# Substitutions in a nanobody against a Gifsy-2 prophage protein

The target is a Gifsy-2 prophage protein from Enterobacterales.

Target sequence: MGFYYVFQYKPKGMSSGKHLNVSEEFSDRNEAKRAKSRHMINDPDCVFSGIVQADSPAAVLQEIQAESLNRL

Starting nanobody, numbered sequentially: EVQLVESGGGLVQPGGSLRLSCAASGFTFPVVEESWVRQAPGKGLEWIGRIFSGGTPTYNPSLQSLVTISRDNSKNTLYLQMNSLRAEDTATYYCARAFRLPGFYNLYWGQGTTVTVSS

All structures and binding changes are computed predictions of each variant's interface, not measurements.

## Y105K + N106S

Y105K + N106S is a large predicted loss for binding. In the starting CDR3, Y105 pairs its backbone with target V22 and rests against E24 and P57, while binder N106 hydrogen-bonds to target N21. The variant cannot be placed reliably, and neither substitution can be blamed alone.

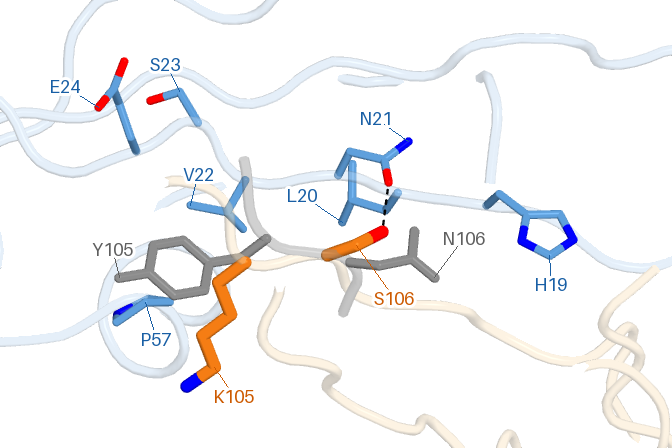
Y105K + N106S near target N21, V22, E24 and P57, with old side chains gray, new ones orange and target residues blue. Only one of the repeated predictions is pictured each time, with dashes for its possible hydrogen bonds; only those that persist from model to model count as bonds in the text.

## S35Y + F104T

Predicted affinity falls sharply with S35Y + F104T. Beforehand, S35 in CDR1 grazes target A58, and F104 in CDR3 lies against target F7, N21 and S23. No dependable complex emerges afterwards to show which change matters.

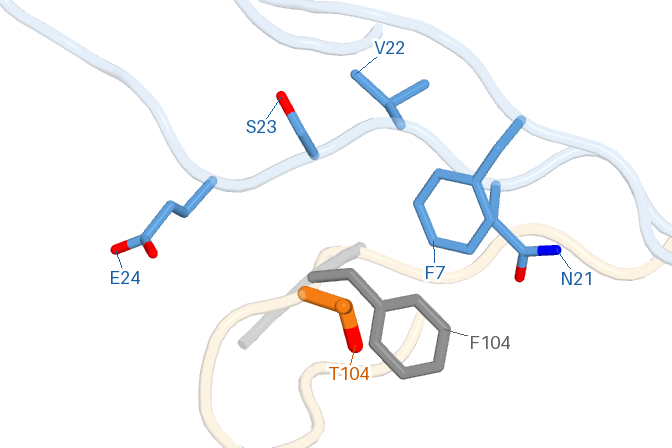
F104T beside target F7, N21 and S23.

## Y105T

Checked in silico, Y105T looks like a major downgrade, leaving the binding geometry uncertain. Threonine could in principle keep the backbone bond to target V22, so the likelier problem is a short, branched side chain that cannot cover target E24 and P57.

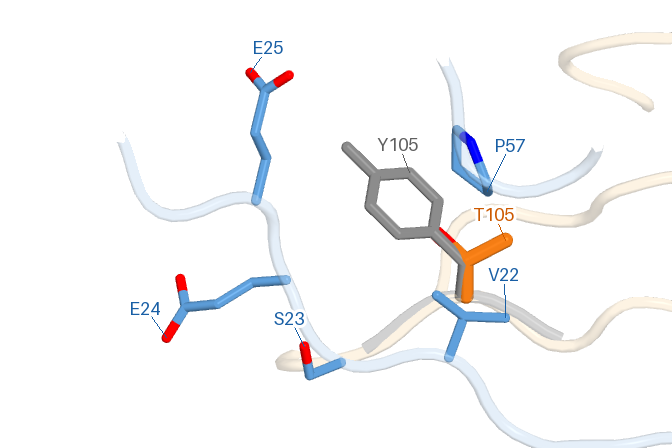
Y105T beside target V22, E24 and P57.

## N106R

The binding prediction for N106R is a gain. Arginine keeps this CDR3 position's hydrogen bond to target N21 and adds packing against H19, plausibly gripping more of that strand. Binder R100 also gains a salt bridge to target E24. This variant becomes the running best.

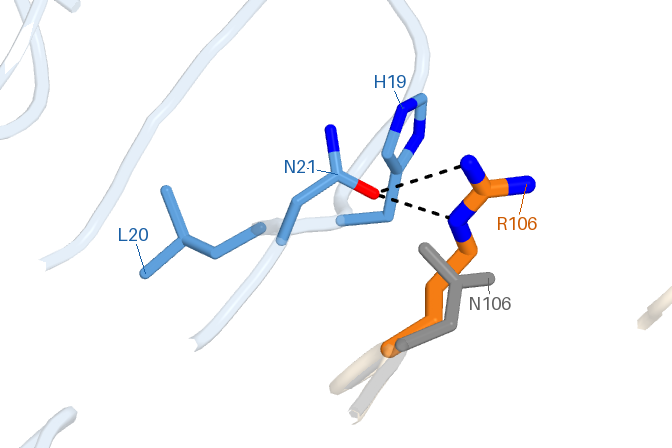
N106R beside target H19, L20 and N21.

## Y108L

The binder with Y108L is predicted to roughly match the running best. Leucine, like tyrosine, lies against target H19, suggesting that this CDR3 position needs no aromatic ring. The bridge from binder R100 to target E24 disappears without evident cost. Y108 is retained.

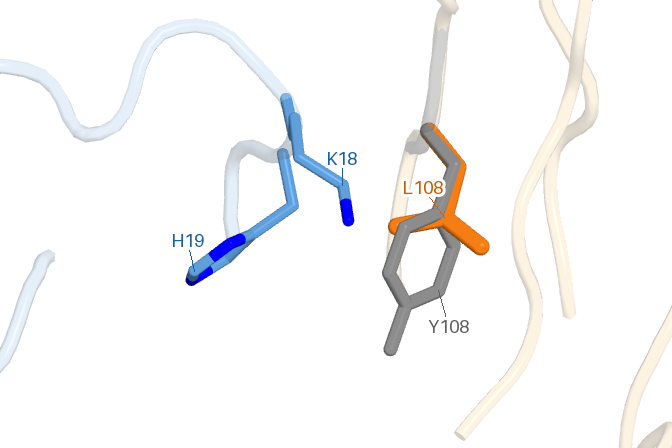
Y108L beside target K18 and H19.

## F104N

F104N seems to matter little for modelled binding and is not adopted. Phenylalanine contacts target F7 and N21, whereas asparagine contacts F7 and S23. A smaller polar residue apparently serves about as well here.

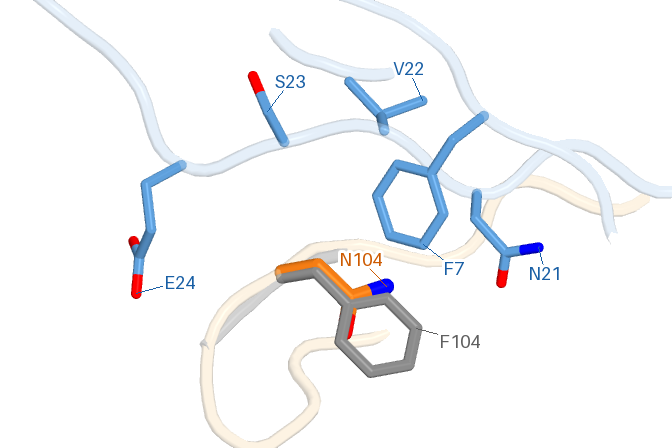
F104N beside target F7, N21 and S23.

## R100L

R100L is a predicted loss for binding. In CDR3, leucine gives up the salt bridge to target E24 and finds no stable partner, although binder W47 and R50 gain contacts with target A59 and S56, respectively. Since Y108L sheds the same bridge harmlessly, the contacts do not fully explain the loss.

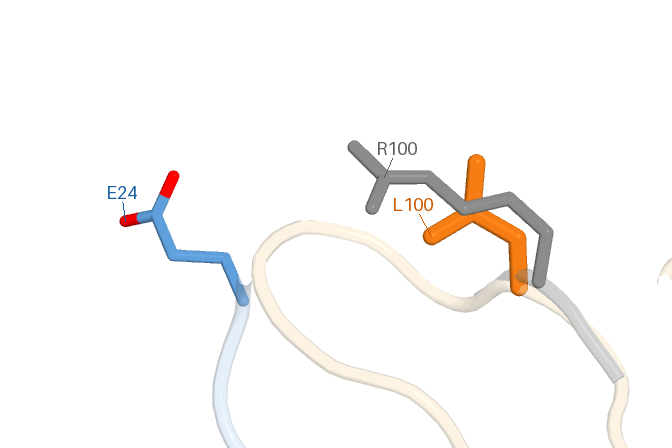
R100L beside target E24.

## E33D + L107D

Computed affinity drops steeply with E33D + L107D. E33 in CDR1 hydrogen-bonds to target S56 and the A58 backbone, while L107 in CDR3 pairs with the backbone of target L20 and nestles against helical A58 and L61. The variant has no trustworthy placement. Shortening the glutamate or burying a charge in place of leucine could each be responsible.

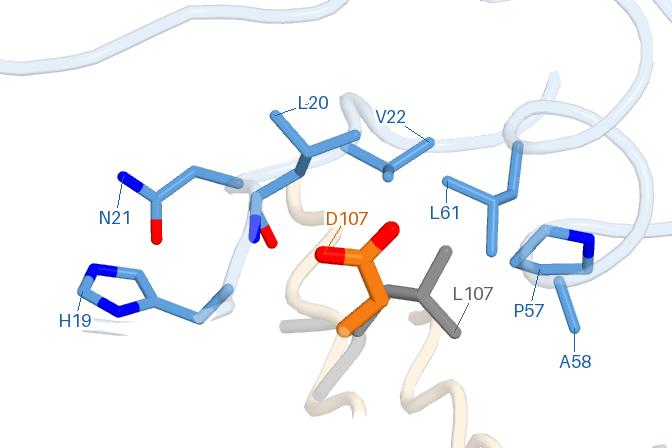
L107D, laid onto the earlier design's pose, near target L20, A58 and L61.

## L101G

In silico, L101G looks like a downgrade. Neither residue makes lasting contact with the target, though binder F104 loses its packing against target N21. Glycine may loosen CDR3, but the contacts alone do not establish a cause.

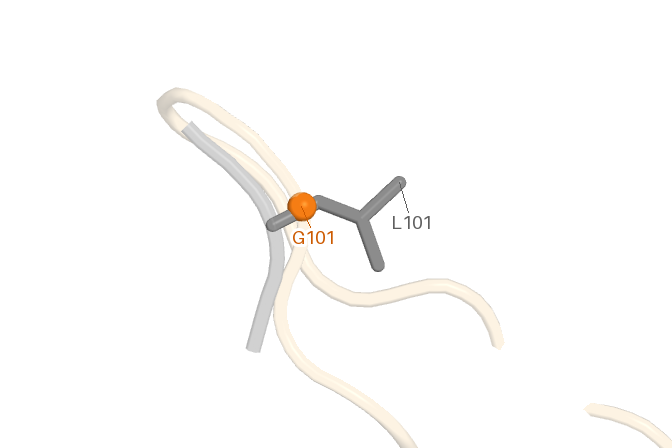
L101G, with no target residue close enough to be drawn.

## R106T

The computed call for R106T is essentially no change, and R106 stays. Threonine preserves both the packing against target H19 and the hydrogen bond to N21, suggesting that this combination matters more than positive charge. Elsewhere, binder L45 gains contact with target Q62, and binder R100 loses its salt bridge.

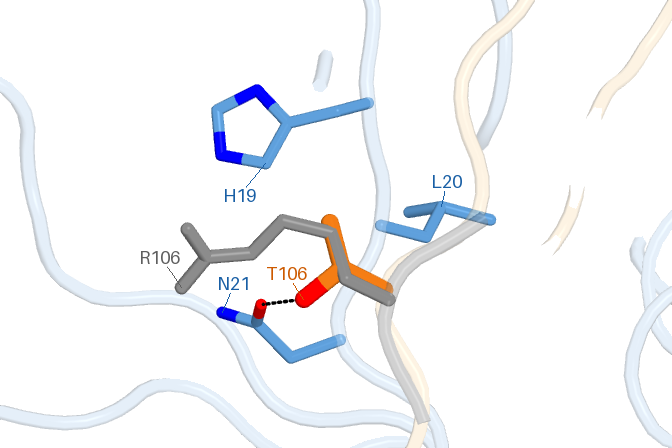
R106T beside target H19, L20 and N21.

## Y105D + L107N

The binder with Y105D + L107N is expected to fall far short of the running best. The original side chains cover target P57, A58 and L61, and their replacements yield no credible complex. Small polar groups probably suit this nonpolar helical surface poorly, though their separate effects are unresolved.

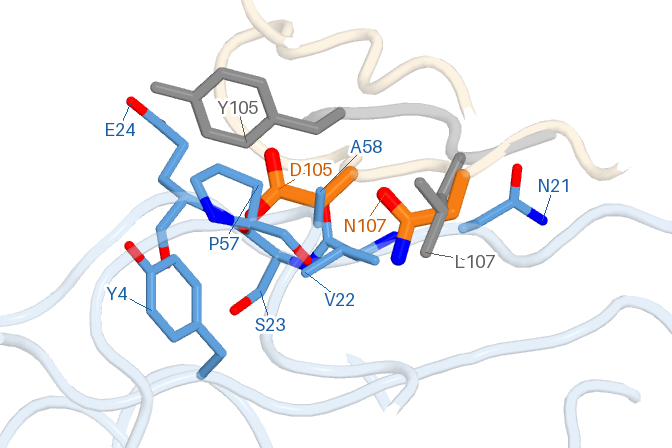
Y105D + L107N, laid onto the earlier design's pose, near target V22, P57 and A58.

## S35Y

S35Y alone seems to hurt predicted binding. Tyrosine presses against target A58, which serine only brushes, but binder E33 loses its hydrogen bond to that residue's backbone and binder R100 loses its salt bridge. The added bulk may displace a more useful interaction than it supplies.

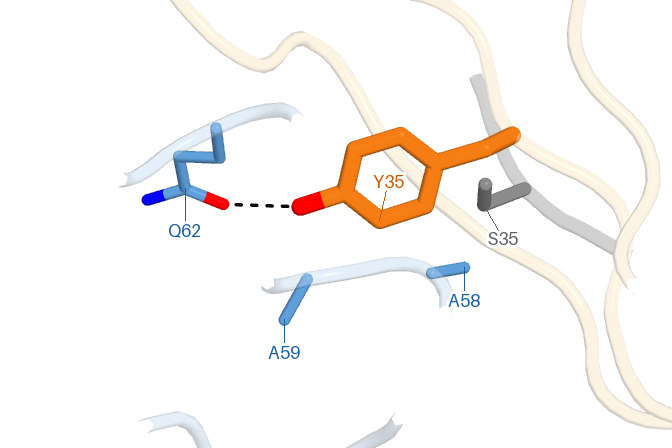
S35Y beside target A58, A59 and Q62.

## Y108R

Y108R is a predicted gain for binding and joins N106R in the running best. Arginine lies against target H19 just as tyrosine does, while the bridge from binder R100 to target E24 is lost. These contacts do not explain the improvement.

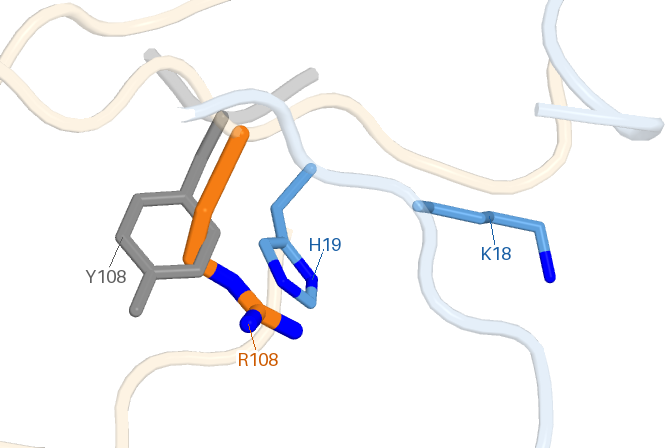
Y108R beside target K18 and H19.

## R106I

Modelled affinity goes down with R106I. Isoleucine only skims target L20 and N21, losing both the H19 packing and the N21 hydrogen bond, although binder F104 gains contact with target S23. Unlike arginine and threonine, it has no polar side-chain group, which probably contributes to the loss.

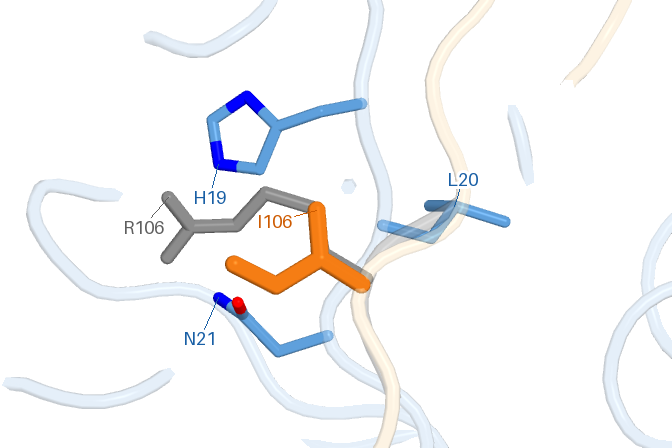
R106I beside target H19, L20 and N21.

## G103K + Y105M

Assessed computationally, G103K + Y105M looks like an upgrade, and both substitutions are carried forward. CDR3 position 103 has only marginal contact with target E24 before and after. Methionine keeps tyrosine's backbone bond to target V22 and its E24 and P57 contacts, and adds packing against Y4 and V22.

The surrounding interface also shifts: framework W47 gains contact with target D55 and a hydrogen bond to S56, binder E33 moves its packing from target A58 to P57, and binder F52 and W109 lose some packing. Flexible methionine may fit this surface better, but its contribution is not isolated.

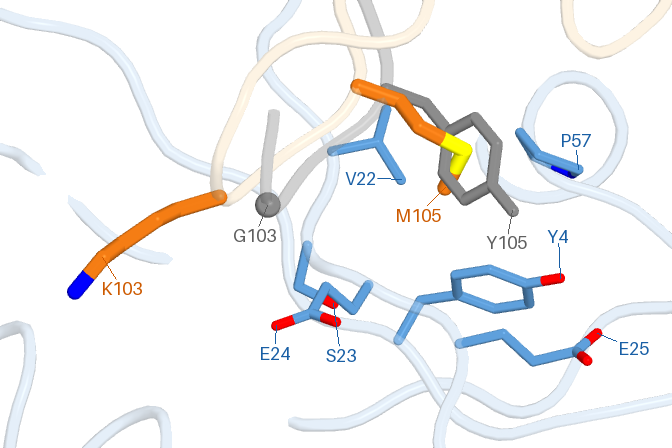
G103K + Y105M near target Y4, V22, E24 and P57.

## F104Y + M105Y

The binding prediction for F104Y + M105Y is a loss. Binder position 104 still touches target F7 and N21, but tyrosine at 105 gives up the packing against target Y4 and V22, and binder W47 loses its hold on target D55 and S56. This is consistent with a preference for methionine, although F104Y may share responsibility.

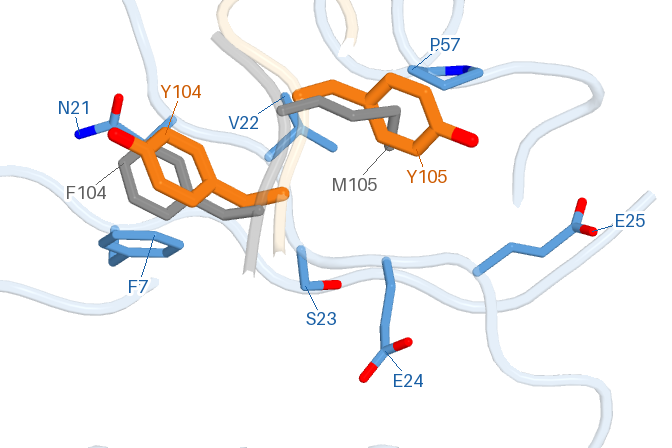
F104Y + M105Y near target F7, N21, V22 and P57.

## R108D

The binder with R108D is predicted to underperform the running best by a wide margin. Arginine rests on target H19, whereas aspartate scarcely reaches K18 or H19. Framework Q39, L45 and W47 also lose contacts with target E67, L69 and S56, respectively. Tyrosine, leucine and arginine all cover target H19, so aspartate may be too short and polar for the role.

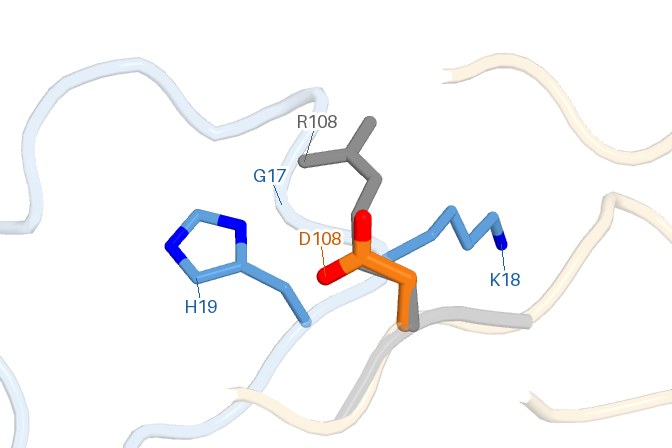
R108D beside target G17, K18 and H19.

## The design with G103K + Y105M + N106R + Y108R

The best design overall carries G103K + Y105M + N106R + Y108R. Its interface is modelled with confidence, and its predicted binding is far better than that of the start.

Final sequence: EVQLVESGGGLVQPGGSLRLSCAASGFTFPVVEESWVRQAPGKGLEWIGRIFSGGTPTYNPSLQSLVTISRDNSKNTLYLQMNSLRAEDTATYYCARAFRLPKFMRLRWGQGTTVTVSS

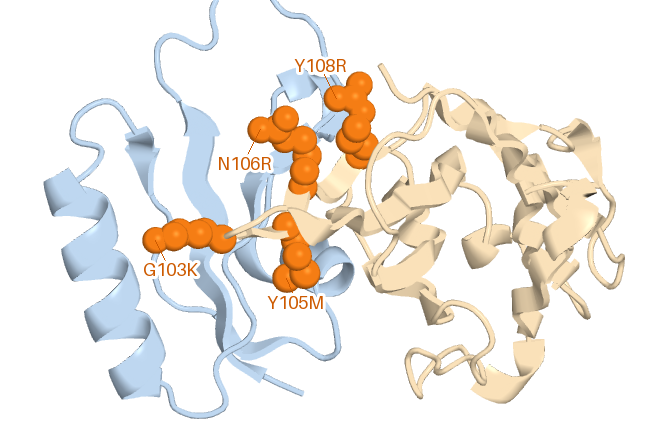
The final complex, with the target pale blue, the binder pale orange and side chains that differ from the start as orange spheres.

## What this target wants from a binder

The predictions favor a binder whose residues 105 to 109 run along the target strand, with M105, L107 and W109 making backbone hydrogen bonds to target V22, L20 and K18. Binder E33 and framework residues, including L45 and W47, hold the neighboring helices and loops.

Within that stretch, they favor a large, mostly nonpolar side chain at 105, methionine in the best design, and leucine at 107, although 107 is varied only in pairs. Position 106 does best when it both covers target H19 and hydrogen-bonds to N21, as arginine and threonine do. Position 108 should also reach target H19, with arginine preferred. Binder position 104 accepts phenylalanine or asparagine.

The predictions disfavor threonine at 105, isoleucine at 106, aspartate at 108, bulky tyrosine at 35 and, less certainly, small polar residues at 107. They also favor keeping binder R100 and L101, since replacing a loop residue can be costly even when its direct contacts seem dispensable.